# Substitutions in a minibinder against an Atopostipes DUF3006 protein

The target is a DUF3006 domain-containing protein from Atopostipes.

Target sequence: MKAVFEEINGDLAVFIVDNIQKIYHLPTAQLPSDIEIGDVFEVEITKDDQLNLLNNLPKERIRREQTARAKREALLKRSQNKKD

Starting binder sequence: MEELVEQMGELTPEEVRFLSREYRRAFMRRGRRRYSRFRRRLEGKSPEEAIEIVAKASGEAGEAVYLAFKKTGDPMVAIYTVASFNEEFFELLQ

In silico complex, binder last:
Amino acid sequence: MKAVFEEINGDLAVFIVDNIQKIYHLPTAQLPSDIEIGDVFEVEITKDDQLNLLNNLPKERIRREQTARAKREALLKRSQNKKD
Amino acid sequence: MEELVEQMGELTPEEVRFLSREYRRAFMRRGRRRYSRFRRRLEGKSPEEAIEIVAKASGEAGEAVYLAFKKTGDPMVAIYTVASFNEEFFELLQ
Repeated sequence: MKAVFEEINGDLAVFIVDNIQKIYHLPTAQLPSDIEIGDVFEVEITKDDQLNLLNNLPKERIRREQTARAKREALLKRSQNKKD
Repeated sequence: MEELVEQMGELTPEEVRFLSREYRRAFMRRGRRRYSRFRRRLEGKSPEEAIEIVAKASGEAGEAVYLAFKKTGDPMVAIYTVASFNEEFFELLQ
């Protein structure tokens, strides 16, 4: 299961778990020091409904970014052609 | 504004969040203070109350903003995502 580091809100880091779009908070003190907003992690959810970070997935982040950018460009081009 | 509504309808929640983050970073260098005040107006409000404020401030783009909001439940994410398709949108939120 994967999650994205979405933002920092005060002392808490916000993570969004794929597919279920459920929000989890982790204390910022528990984060890897090199973490960046937008990083994709392999994660697990404990029986107590808590998020544990496993591996950083930099290739997955790049793939998602490229896919989303391409979709935005395609949608913009399609709308322009339709209006013309 | 029908274009924006169609565009928002085609995005997955993940795509909305990514485009919001990407555009927010570029925008914060230029318009951060306006949306910081907007963010303060939304403090303490439910997401439903917050989106009502944002959609009203968005004028004709309000339906598109609301559709983007339905994807993620976050009104600021919705604002930045719509702006990634229409940069003039941020100027209209003055």

All structures and outcomes are computed rather than measured, with each effect drawn from a comparison of predicted interfaces.

## The contact faces of helices 1 and 2

Trial 1 changes the starting binder, the first template, by L to R at position 19 and R to H at position 39. L19 rests against target R72, while R39 has no stable contact. The pair greatly weakens predicted affinity, and the variant cannot be placed reliably on the target. Repulsion between the new arginine and target R72 is one plausible cause.

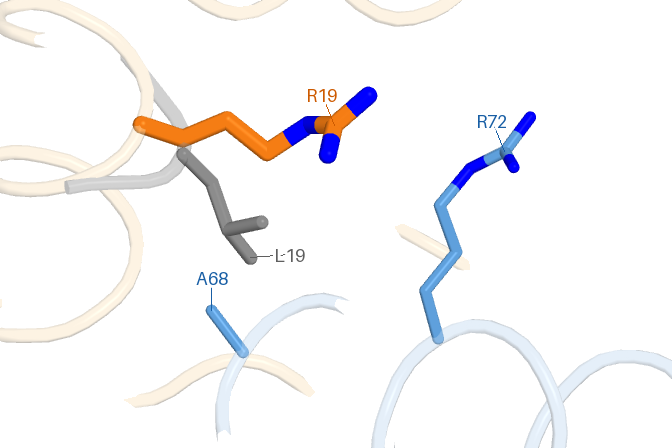
L to R at position 19 beside target A68 and R72, with the old side chain gray, the new one orange and target residues blue. Throughout, dashed lines are the polar contacts of just the one model drawn; the text goes by what most predictions agree on, which may be fewer bonds.

Trial 2 makes E to T at position 3, E to Y at 10 and R to Y at 17. E3 touches target S79; E10 meets target K71, L75 and R78; R17 meets target E6, I16 and Q21. As a result, predicted affinity decreases. The tyrosines still pack but lose the salt bridge to target R78 and the hydrogen bond to Q21, suggesting that bulk cannot replace polar pairing.

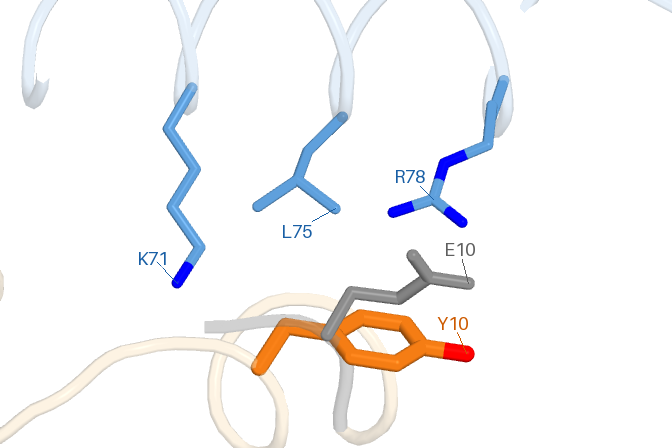
E to Y at position 10, with target K71, L75 and R78.

Trial 3 combines L to M at position 11, R to E at 17 and R to Y at 21. L11 lies against target K71, and both arginines touch target E6, R21 through a salt bridge. The model indicates a far weaker interface. No dependable binding mode emerges, perhaps because acidic target E6 needs positive partners.

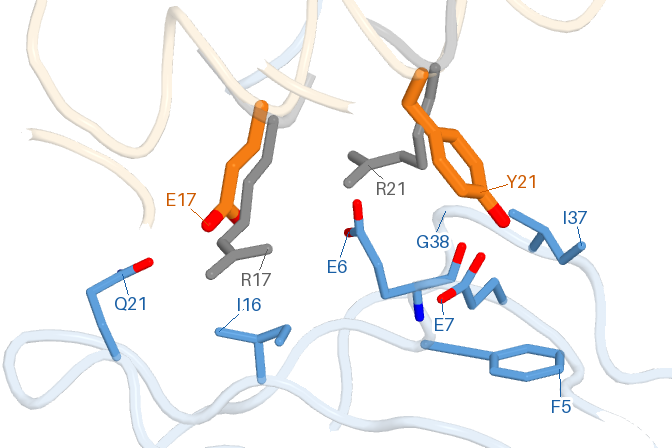
R to Y at position 21 and R to E at 17, overlaid on the template's pose near target E6, I16 and Q21.

Trial 4 introduces E to D at position 10 and L to A at 11, where both original residues contact target K71. With these substitutions, predicted binding appears greatly diminished. The binder's placement becomes uncertain; the shorter side chains may fail to reach the target helix.

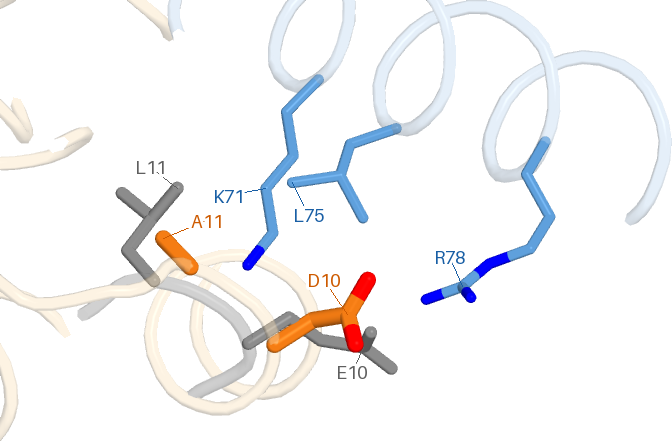
E to D at position 10 and L to A at 11, overlaid on the template's pose beside target K71, L75 and R78.

Trial 5 makes Q to M at position 7 and Y to R at 66. Q7 hydrogen-bonds to target S79, while Y66 has no stable contact. The pair improves predicted affinity, and the variant becomes the template. M7 lies against target L75 and S79, and binder L11 also reaches L75. Since R66 stays out of contact, better nonpolar cover of that leucine is the likelier explanation.

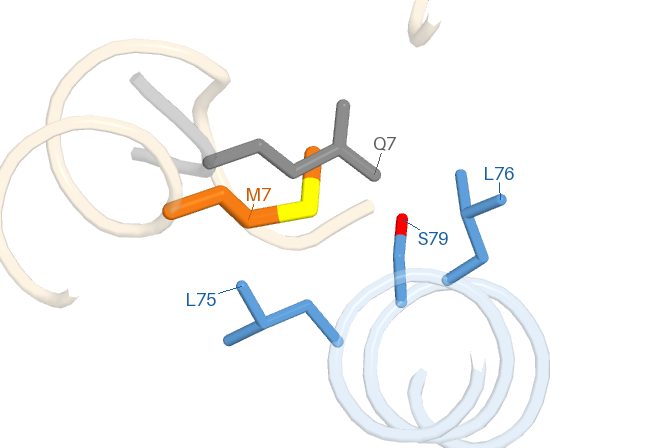
Q to M at position 7, with target L75, L76 and S79.

Trial 6 combines E to D at position 14, F to I at 18 and F to L at 90. E14 sits near the like charge of target D18, F18 touches target E65, A68 and R69, and F90 lacks a regular partner. Computed affinity increases, and all three are carried forward. D14 forms a salt bridge with target R64, and I18 fits against target R64, E65 and A68. Both charge pairing and fit may contribute.

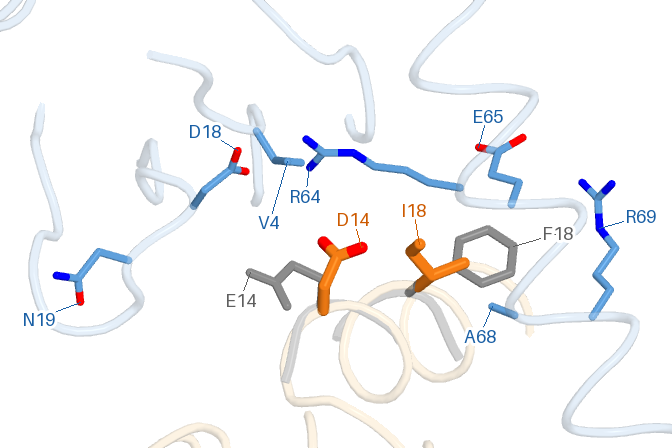
F to I at position 18 and E to D at 14, with target D18, R64, E65 and A68.

## The binder's body and the helical contact

Trial 7 makes I to L at position 51, A to V at 55 and T to A at 81, none in lasting contact with the target. The model leaves the interface about as strong as before, and the template stands. The new residues also make no lasting contact, which probably explains the tolerance.

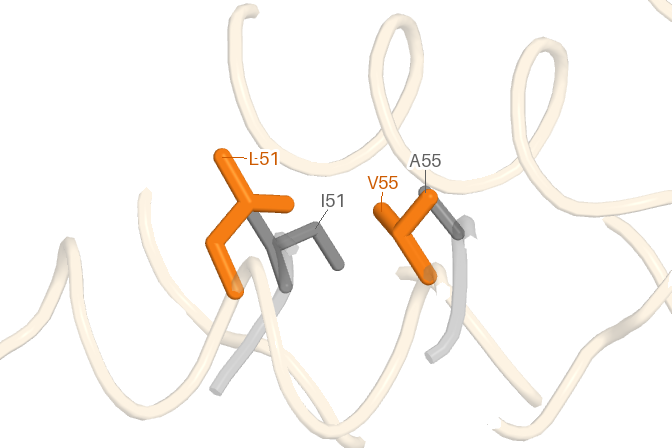
I to L at position 51 and A to V at 55, with no target residue close enough to draw.

Trial 8 pairs G to D at position 31, outside the contact, with F to L at 85, where the ring covers target R72, L75 and L76. Predicted binding appears essentially unaffected, and neither substitution is kept. L85 only grazes target R72 and L76, but binder L11 regains a contact with L75 lost in trial 6, which may compensate.

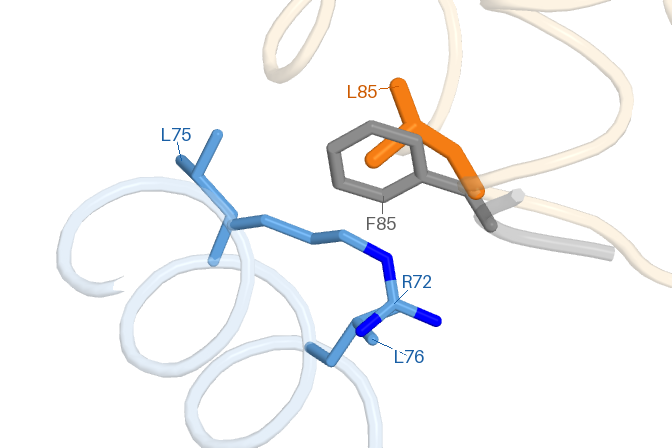
F to L at position 85, with target R72, L75 and L76.

Trial 9 makes E to K at position 3, E to I at 15 and K to E at 71. E3 and E15 form salt bridges with target K82 and K71, respectively; the binder's own K71 has no stable contact. The set weakens predicted affinity. Both bridges vanish and the binder shifts, although I15 still packs, suggesting that this basic surface prefers acidic partners.

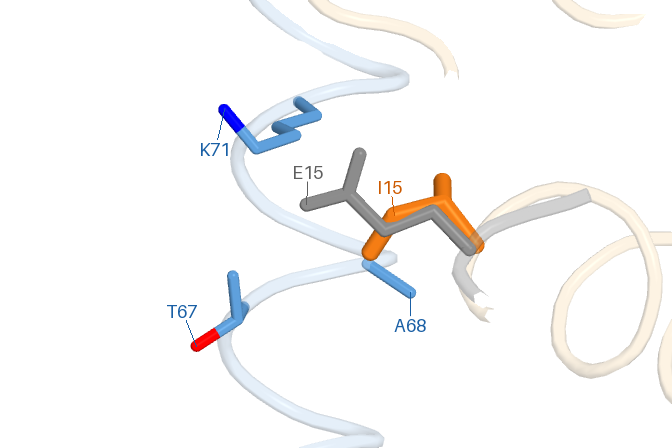
E to I at position 15, with target T67, A68 and K71.

Trial 10 combines L to K at position 19, K to S at the noncontacting position 71 and F to A at 85. L19 and F85 both lean on target R72. As a result, predicted affinity falls sharply. No reliable arrangement is found, plausibly because a positive charge approaches that arginine while its nonpolar cover shrinks.

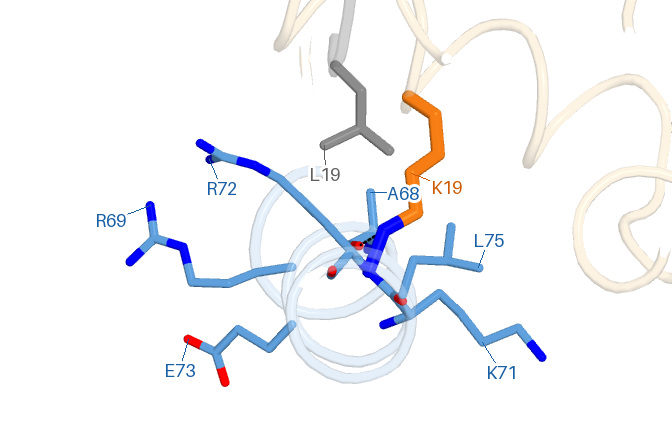
L to K at position 19, with target A68, R69 and R72.

Trial 11 makes L to D at position 19, R to M at 21 and E to K at 22. L19 touches target A68 and R72, while R21 and E22 pair with target E6 and R69. The model indicates a weaker interface. D19 scarcely reaches R72, both salt bridges disappear and the binder shifts. Binder R24 picks up target E6, apparently without making up the loss.

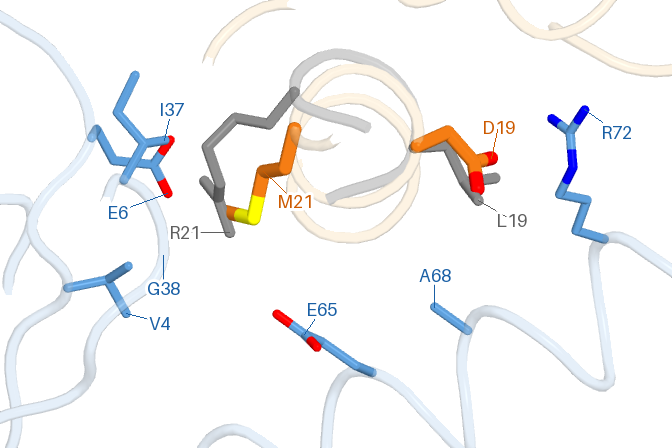
R to M at position 21 and L to D at 19, with target E6, G38, A68 and R72.

Trial 12 introduces E to N at position 3, R to F at 25 and F to M at 85. E3 pairs with target K82, R25 lies near the like charge of target R61, and F85 covers target R72, L75 and L76. Predicted binding appears diminished. N3 and M85 make only glancing contacts, and F25 holds none. Because trial 8 tolerates a similar loss at 85, the other substitutions may matter more.

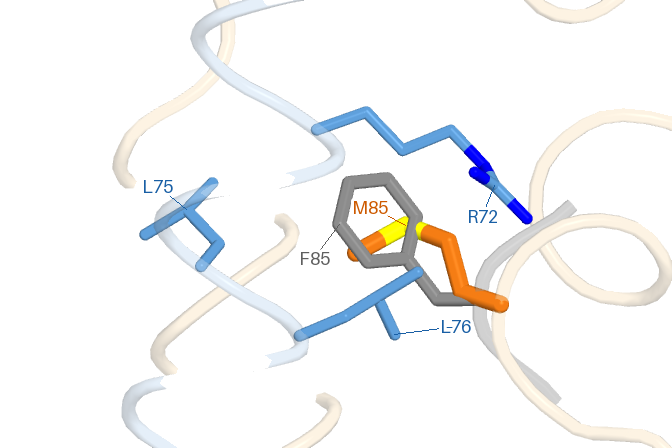
F to M at position 85, with target R72, L75 and L76.

## Helix 2 and the target's strands

Trial 13 makes V to I at position 16 and Y to Q at 23, neither in regular contact with the target. The pair improves predicted affinity and enters the template. Neither new residue engages the target, but binder R21 gains target V4 and binder R24 hydrogen-bonds to the backbone of target E6, while some helical packing is lost. Helix 2 may settle toward the strands.

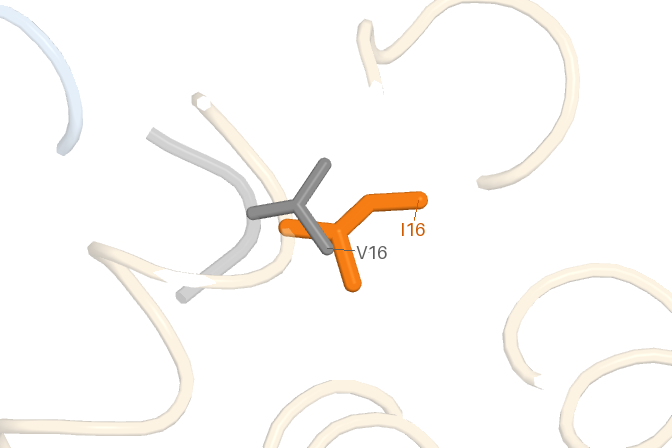
V to I at position 16, with no target residue within drawing range.

Trial 14 makes M to P at position 28 and R to K at 30. Only M28 has target partners, I8 and I37. With this change, computed affinity decreases. P28 loses that packing, and binder R24 lets go of target E6. Proline lacks methionine's reach and may also distort the helix.

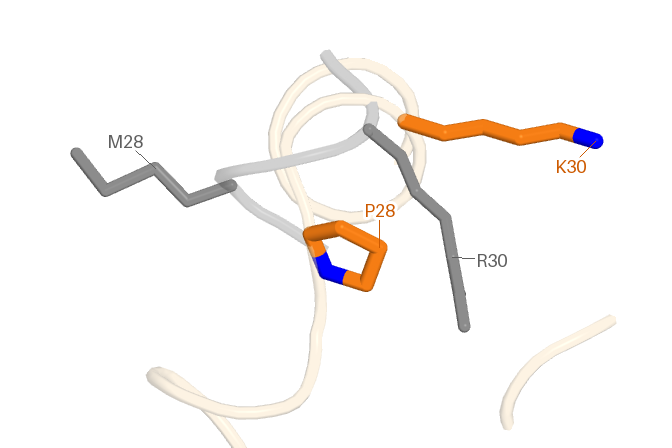
M to P at position 28 and R to K at 30, with the template overlaid on the new pose and no target residue near enough to draw.

## The rim and centre of the interface

Trial 15 pairs E to S at position 3 with R to A at 32. In this template E3 hydrogen-bonds to target S79, and R32 brushes target I8. The model indicates a much weaker interface. S3 hardly touches S79, A32 has no partner, and contacts with target E6, E7 and I8 are lost elsewhere, suggesting that both ends of the interface loosen.

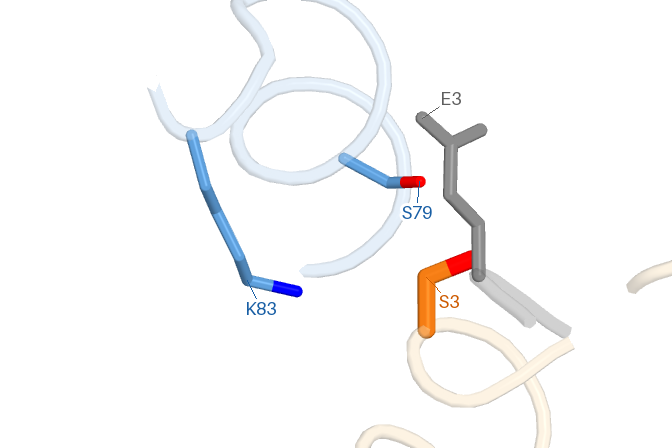
E to S at position 3, with target S79 and K83.

Trial 16 makes G to D at position 31 and L to S at 92, both without stable target contacts. Predicted binding appears greatly diminished. Neither new residue engages the target, so direct contacts offer no explanation. Since D31 is tolerated in trial 8, suspicion falls on S92, which may weaken the binder's own packing.

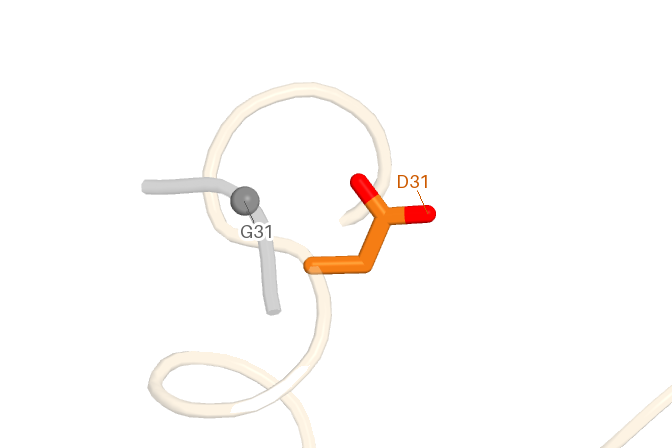
G to D at position 31, with the template overlaid on the new pose and no target residue near enough to draw.

Trial 17 combines E to A at position 3, E to R at 15 and Y to R at 35. E3 bonds to target S79, E15 pairs with target K71, and Y35 meets target E7 and I37. The set greatly weakens predicted affinity. A3 only grazes S79, R15 sets a like charge against K71, and R35 loses the tyrosine's contacts. Any of these could contribute.

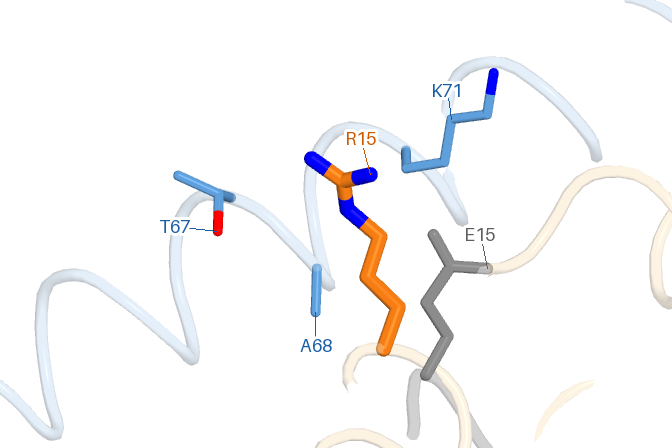
E to R at position 15, with target T67, A68 and K71.

Trial 18 makes E to K at position 6 and R to H at 29, where the original residues form salt bridges with target K82 and E36, respectively. As a result, predicted affinity drops steeply. K6 has no stable partner and H29 hardly reaches E36, suggesting that peripheral charge pairs help hold the binder in place.

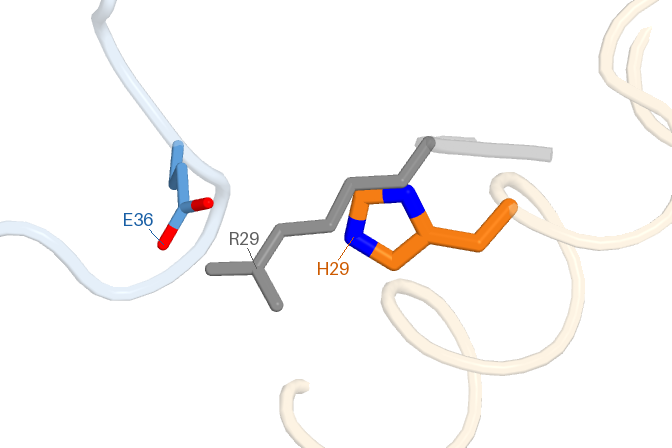
R to H at position 29, with target E36.

Trial 19 restores two starting residues, by M to Q at position 7 and I to F at 18. M7 covers target L75 and L76, and I18 touches target E65 and A68. The model indicates a far weaker interface. Q7 trades the leucine contacts for a hydrogen bond to target S79, and F18 keeps only A68. This supports the value of M7 and I18 as a pair, without separating them.

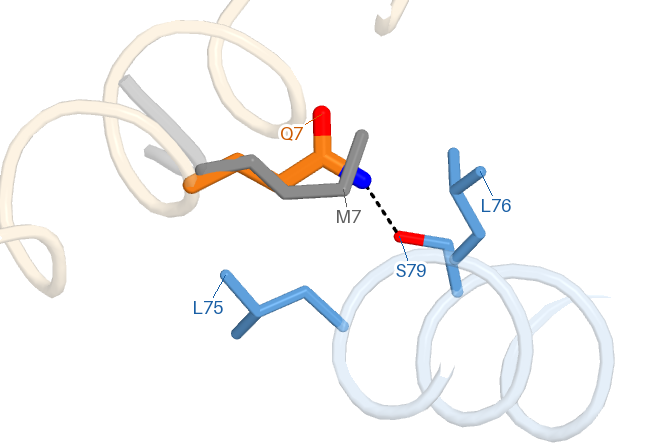
M to Q at position 7, with target L75, L76 and S79.

## The interface as a whole

The best design is the template from trial 13, predicted to bind far better than the start. It carries M7, D14, I16, I18, Q23, R66 and L90.

Final sequence: MEELVEMMGELTPDEIRILSREQRRAFMRRGRRRYSRFRRRLEGKSPEEAIEIVAKASGEAGEAVRLAFKKTGDPMVAIYTVASFNEEFLELLQ

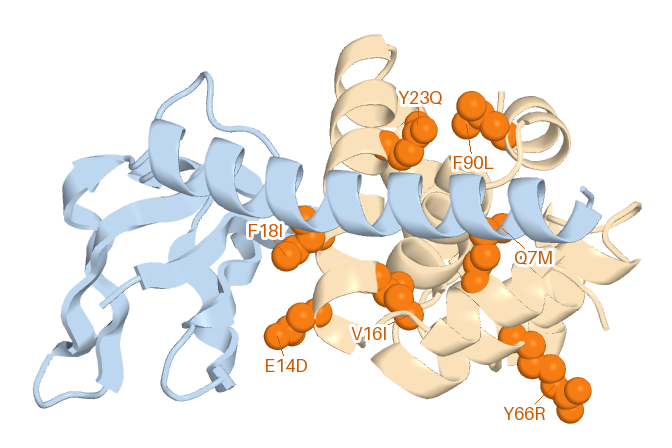
The whole final complex, with the target pale blue, the binder pale orange and side chains that differ from the start as orange spheres.

Along the target's helical face, the predictions favor nonpolar binder residues at 7, 11, 18, 19 and 85, covering target A68, L75, L76 and the side chains of K71 and R72. Around them they favor glutamates at binder positions 6, 10, 15 and 22, paired with target K82, R78, K71 and R69, and another at 3, near target S79.

Toward the target's strands and adjoining loop, the preferred charge reverses. Binder arginines at 17, 21, 24, 29 and 39 meet target E6, E7 and E36, while binder M28 and Y35 pack around target I37.

The predictions disfavor charge at binder position 19, reversed or removed charge pairs, shorter residues at 10 and 11, proline at 28 and probably serine at 92. Because every trial combines substitutions, each preference at a single position remains an inference.